# A minibinder against a bacterial DUF4440 domain-containing protein

Target sequence: MNQSTEAAKIPMRFQEAWNTHDMDAFGRLFHPDATFVNRFGSYWRGVNQIVTGHTGIHATIYRDSTLENDAPDVDTIADNAAILHFWSRLSAGDAHPAGPHQIDTLILAVVTLREGEWRIQALENVTLTNPMTGAVRLRS

Starting binder sequence: RSFAERARRYLARFLESDDEDEKKEIMKELIEDFRKNGIRTPENRDALEQALQLMIVEFLRKR

In silico complex, binder last:
Amino acid sequence: MNQSTEAAKIPMRFQEAWNTHDMDAFGRLFHPDATFVNRFGSYWRGVNQIVTGHTGIHATIYRDSTLENDAPDVDTIADNAAILHFWSRLSAGDAHPAGPHQIDTLILAVVTLREGEWRIQALENVTLTNPMTGAVRLRS
Amino acid sequence: RSFAERARRYLARFLESDDEDEKKEIMKELIEDFRKNGIRTPENRDALEQALQLMIVEFLRKR
């Protein structure tokens, strides 16, 4: 019971790790064998690749960025597994070459309980786009 | 040639290069092209972001 409410906290933990730009905290969100697909289709297998994939952008173009995540839709699929969907807004700052801007994505995360810890087992991140043109857009 | 097409070409040149200084110059060219040619649509920002993010990840990757 308390363990499924811990799964629902993962979007907030993700946001906190992102906003501190703490890559050790970011890595602790994931099981060692987790997978991650970013919004461009980069596919990382294992926590080391996931952290390596984020370290550079958090040191450079996203070092002053913030993430704002909504509370998730939670679909419990087993005592030890849930699917989360949550909206995420990334605010890029002055460190980004394009200047400040926002990007909205829908994140799907499969989260599992292993060794007493709920962590991300798989994550895919989908940019909100206009289906007629393919252009990125924000939620209204 | 659209910015999105040019961004893909910068990325391809970047990935094919084995020279660290050349890779840095290609990233700079991408950013300068974006800033100089001036149409800051969401489409062009996304094209810049896609290419630049992949370049940054690849440039800083440890084997």

Every structure and binding effect here is computed, so however plausible it looks, it remains a prediction rather than a measurement.

## Helix 3 and the target's loops

We begin with L48F, E49F and Q53N, which together rank far worse than the starting design. In that design, the binder's Leu48 rests on target Ala98, Glu49 hydrogen-bonds to target Tyr62 and His96, and Gln53 to target Asn38. The edited binder cannot be placed reliably. Phenylalanine cannot make the glutamate's hydrogen bonds, which may matter, but the edits share the blame.

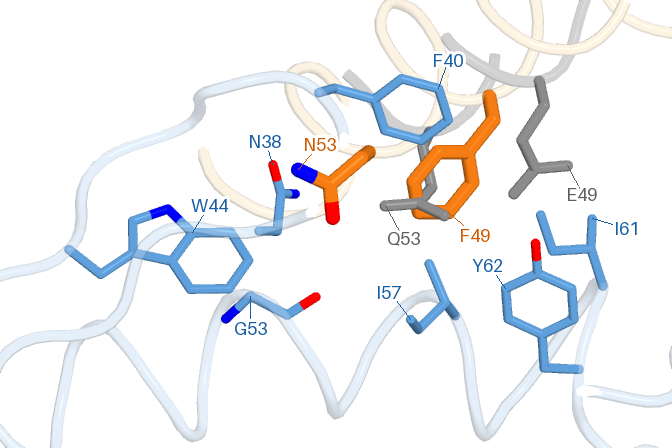
E49F and Q53N near target Asn38, Phe40 and Tyr62, with old side chains gray, new ones orange and target residues blue. In every panel, a dashed line is a polar contact in that particular model; some don't hold up in repeat predictions, and the text doesn't count them.

Next, K62R is predicted to make no real difference. Neither lysine nor arginine keeps a lasting hold on the target from this end of helix 3, so the starting design remains the current lead.

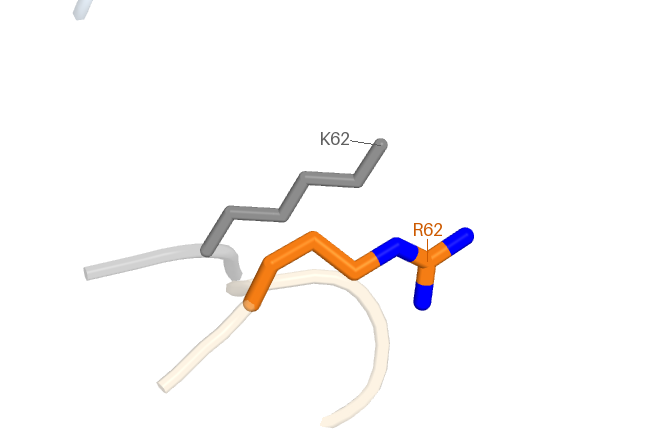
K62R, with no target residue close enough to draw.

E49D outperforms the current lead in silico and replaces it. The binder's Asp49 keeps the hydrogen bonds to target Tyr62 and His96 and adds a salt bridge with target Arg39. Nearby, binder Leu52 now meets target Ile61, and binder Gln53 hydrogen-bonds to target Tyr62. The acid is shorter by one methylene, which seems to let this stretch of helix settle more snugly.

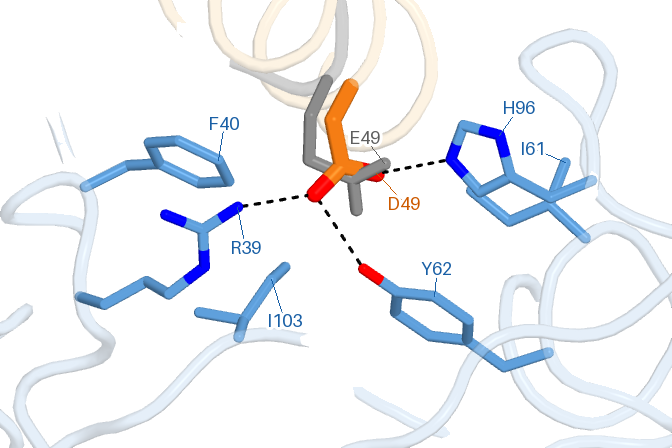
E49D among target Arg39, Phe40, Tyr62 and His96.

One position along, Q50Y is computed to be unfavorable, and we leave it behind. Tyrosine lies against target Phe40, just as glutamine does. Binder Leu60 gains a contact with target Gly56, while binder Leu52 loses target Ile61. The larger ring finds no new partner, though these contacts do not clearly explain the drop.

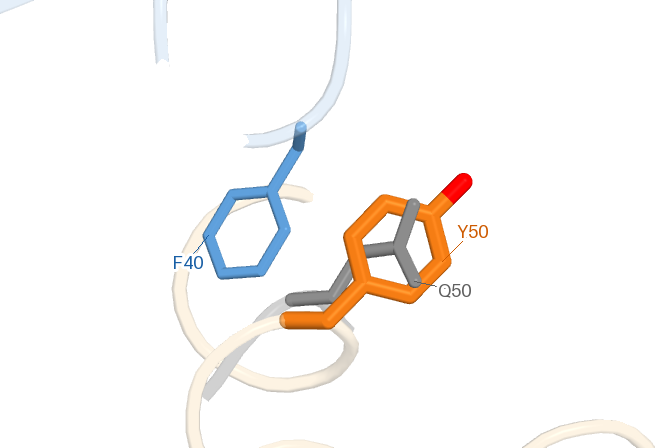
Q50Y beside target Phe40.

Combine Q50Y with E43Q and L60M, and the design ranks level with the current lead, which stays. The binder's Gln43 reaches target Ala135, where the glutamate has no steady partner. Tyr50 still lies on target Phe40, and Met60, like leucine, only grazes target Gly56. The companion edits may offset the tyrosine's cost, but we cannot say which one does.

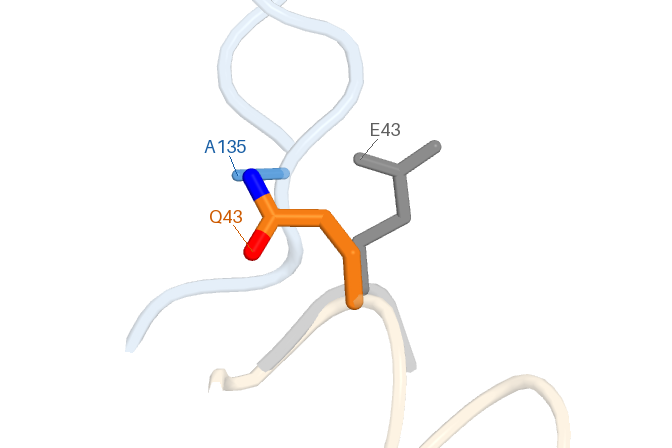
E43Q beside target Ala135.

The step with F34M, L48K and Q50D is predicted to be severely damaging, with no dependable placement of the binder. In the current lead, binder Phe34 and Leu48 cover target Ala98, Leu48 also meets target Pro97, and Gln50 touches target Phe40. Putting charges against these nonpolar surfaces is plausibly costly, although no edit is tested alone.

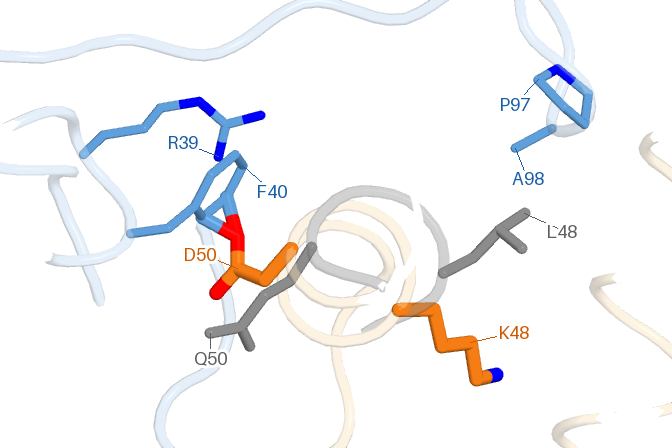
L48K and Q50D near target Arg39, Phe40, Pro97 and Ala98.

## Along the target's helix and back to its loops

Now Q53H and L60M: the pair ranks better and joins Asp49 in the current lead. The binder's His53 gives up the glutamine's hydrogen bond to target Tyr62 but stays against target Phe40 and Ile57, flat and nonpolar neighbors that may suit a ring. Met60 makes fuller contact with target Gly56 than leucine does. Binder Val57 shifts from target Gly53 to Trp44, and binder Asp49 slips off target Phe40. The credit belongs to the two edits jointly.

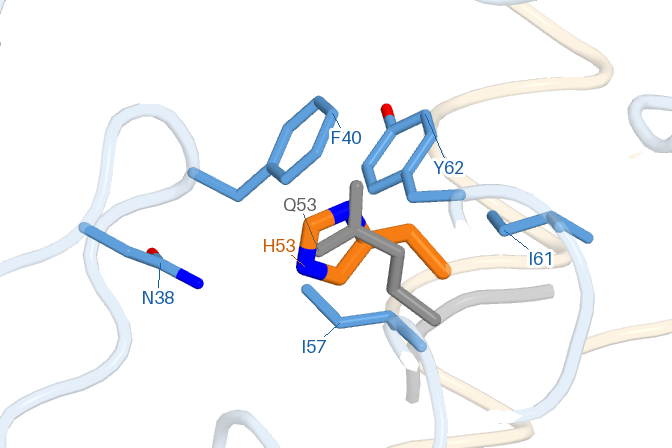
Q53H among target Asn38, Phe40, Ile57 and Tyr62.

F34L, E43G and R61M are predicted to be tolerated, without a gain, so we keep none of them. The binder's Met61 lies against target Trp44, Gln49 and Thr52, whereas arginine only brushes Thr52, and binder Met60 adds target Thr55. But Leu34 has a weaker hold on target Ala98 than phenylalanine, and position 43 remains out of contact. Gains and losses may simply cancel.

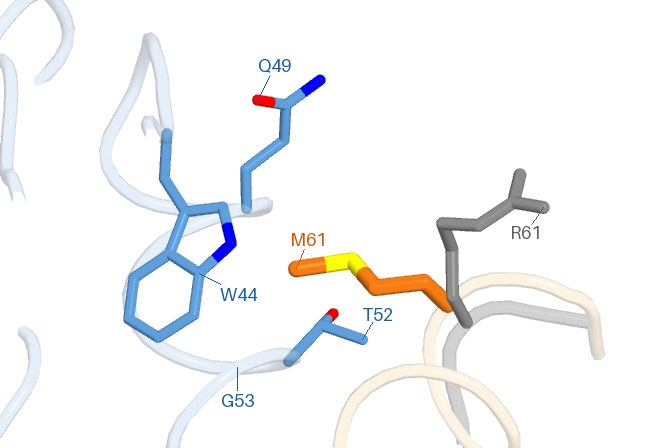
R61M near target Trp44, Gln49 and Thr52.

With E43Q, D46E and H53Q, the ranking again holds steady and the current lead stands. The binder's Glu46 keeps the aspartate's contact with target Val136 and adds target Phe40 and a salt bridge to Arg39. Gln53 recovers its hydrogen bond to target Tyr62, Gln43 skims target Ala135, and binder Met60 loses target Gly56. In this company, at least, glutamine is workable at position 53.

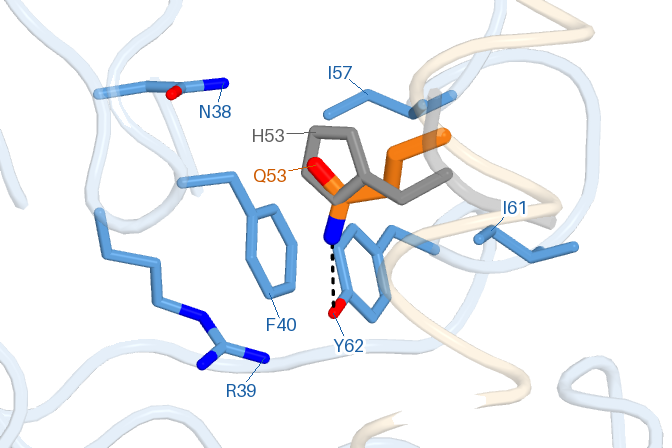
H53Q among target Phe40, Ile57, Ile61 and Tyr62.

D49E with I56T underperforms in silico by a wide margin and is dropped. The binder's Glu49 keeps the salt bridge and hydrogen bonds, and even adds a hydrogen bond to target His101 and a contact with Ile103. Thr56 keeps target Gly56 and Ile57 but loses Ile61, which isoleucine reaches. We have already seen aspartate preferred at 49, and a smaller, polar residue at 56 probably adds to the cost. Notice that extra hydrogen bonds need not mean a better design.

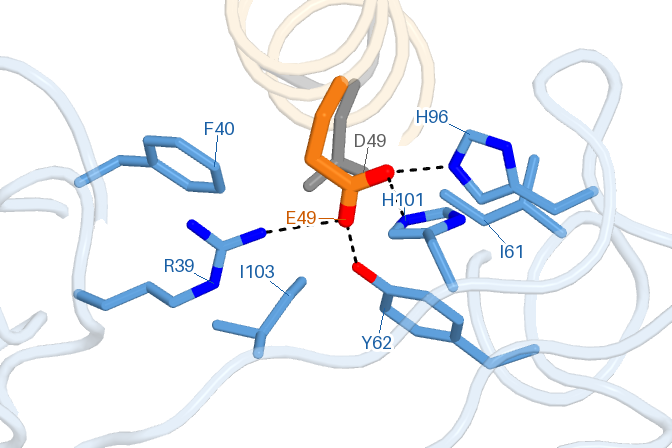
D49E among target Arg39, Tyr62, His96, His101 and Ile103.

The combination of A4P, D46E and V57Y is computed to be favorable, and all three edits enter the current lead. Where the binder's valine touches only target Trp44, Tyr57 spreads across Trp44, Thr52 and Gly53. Glycine has no side chain, so it leaves room for a broad ring. Glu46 again reaches target Arg39 and Phe40, while position 4, in helix 1, makes no lasting contact before or after.

Elsewhere, binder Asp49 regains target Phe40, His53 meets target Tyr62, and Met60 meets target Thr55. Since D46E also appears in a neutral step, the tyrosine is a tempting explanation, but it is never isolated.

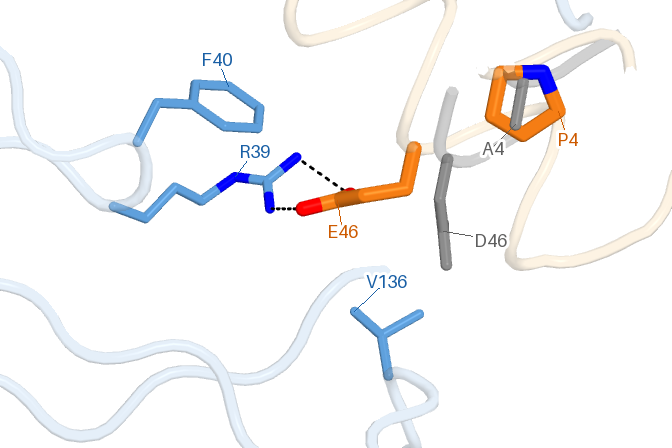
D46E and A4P, with target Arg39, Phe40 and Val136.

## Around the target's Phe40 and Pro97

Q50E ranks neither better nor worse, so the current lead keeps its glutamine. The binder's glutamate has nearly the same shape and rests against target Phe40 in the same way. A negative charge is evidently acceptable here.

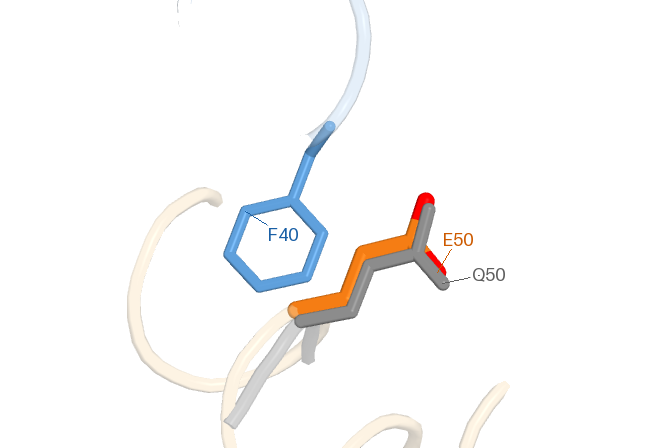
Q50E beside target Phe40.

R45L, too, is computed to be neutral and is not kept. The binder's Leu45 retains target His101 but loses Ala98. Binder Leu48 lets go of target Pro97, while binder Arg40 gains a hydrogen bond to the backbone of target Pro100. The arginine's charge at 45 therefore looks dispensable.

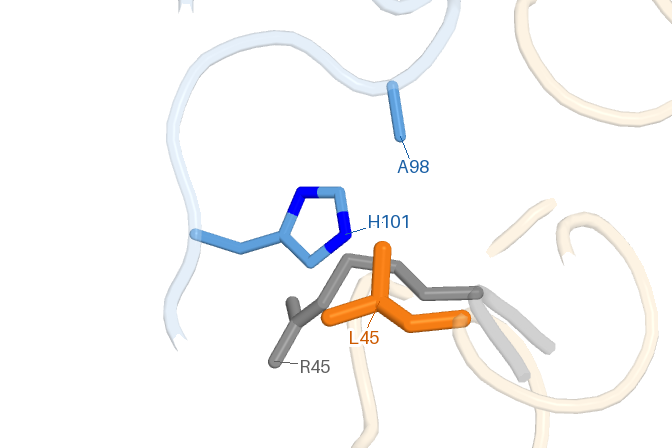
R45L near target Ala98 and His101.

What about F34V and Q50R? They perform on a par with the current lead, which carries on unchanged. The binder's Val34 leaves target Ala98 and just grazes Pro97, and Arg50 takes over the contact with target Phe40. Binder Leu48 picks up target His96, while binder Ile31, Glu46 and Asp49 lose some packing against target Pro97, Phe40 and His96, respectively. So position 50 accepts either charge, and 34 need not be aromatic.

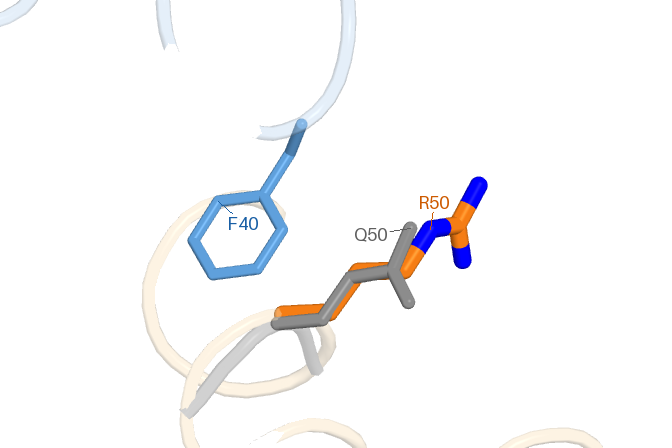
Q50R beside target Phe40.

## The target's helix and the loop at Pro97

Taken together, E43D, I56K and Y57M rank much worse and are discarded. The binder's Lys56 hydrogen-bonds to target Thr60 but abandons the isoleucine's patch of Gly56, Ile57 and Ile61. Met57 keeps only target Trp44, and binder Leu48 comes away from target Pro97 and Ala98. Binder Asp43 and Arg35 gain hydrogen bonds to the backbone of target Val136 and Pro97, respectively, yet these apparently cannot repay the lost nonpolar surface.

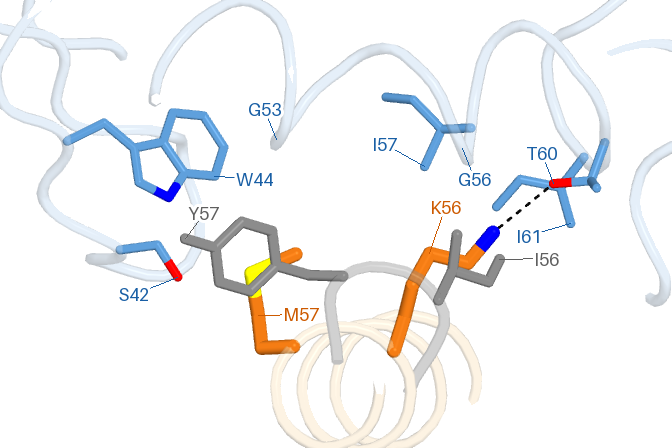
I56K and Y57M near target Trp44, Gly53, Gly56, Ile57, Thr60 and Ile61.

R40Q with L48K is predicted to be very damaging, leaving the binder without a credible docked position. In the current lead, the binder's Arg40 sits in a loop and only skims target Pro97, Ala98 and Gly99, while Leu48 sits firmly against Pro97 and Ala98. That makes the lysine the likelier cause. Every step that replaces Leu48 loses a reliable placement, though always alongside other edits.

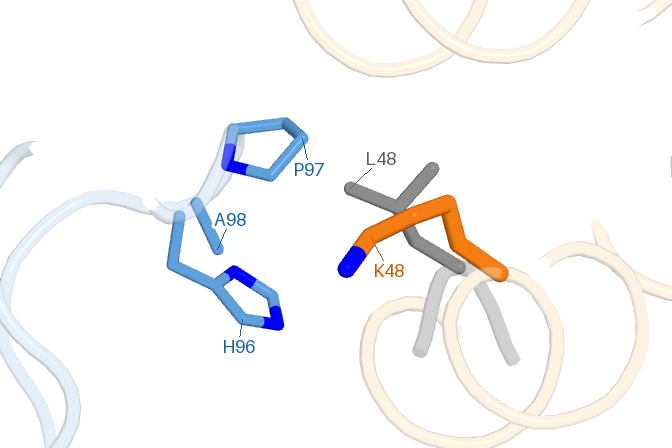
L48K near target His96, Pro97 and Ala98.

## What this target wants

The best design overall carries A4P, D46E, E49D, Q53H, V57Y and L60M. It ranks far better than the start, and its interface is predicted with confidence.

Final binder sequence: RSFPERARRYLARFLESDDEDEKKEIMKELIEDFRKNGIRTPENREALDQALHLMIYEFMRKR

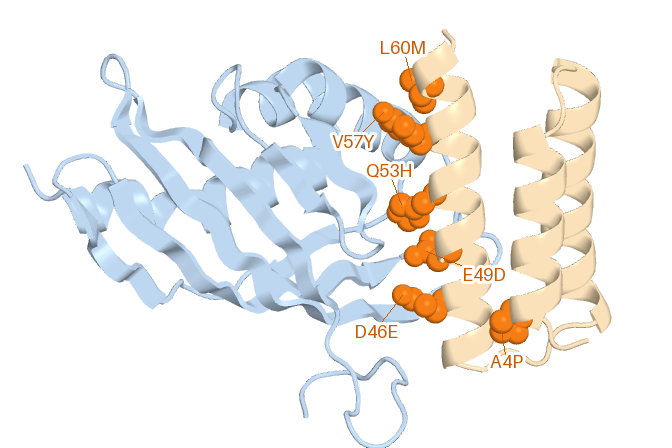
The final complex, with the target pale blue, the binder pale orange and the side chains that differ from the start as orange spheres.

The predictions favor an interface carried by the binder's helix 3. At its polar center they favor a short acid, Asp49, engaging target Arg39, Tyr62 and His96, the only gain traced to a single edit. Glu46 also pairs with target Arg39, though its own benefit is unproven.

On either side, they favor nonpolar cover. Binder Leu48, supported by Ile31 and Phe34, covers the target's Pro97 and Ala98. Binder Leu52 spans target Pro97 and Ile61, and Ile56 fills the patch at target Gly56, Ile57 and Ile61. Binder His53, Tyr57 and Met60, each adopted with other edits, extend that cover from target Phe40 to Trp44 and the target's helix.

Binder positions 34, 43, 45 and 62 look forgiving, as does 50, although tyrosine alone ranks worse there. The predictions argue against lysine or phenylalanine at 48, losing the acid at 49, and polar or charged residues at 56, with the caution that each appears only in combination. They also discourage trading close nonpolar contact for extra hydrogen bonds.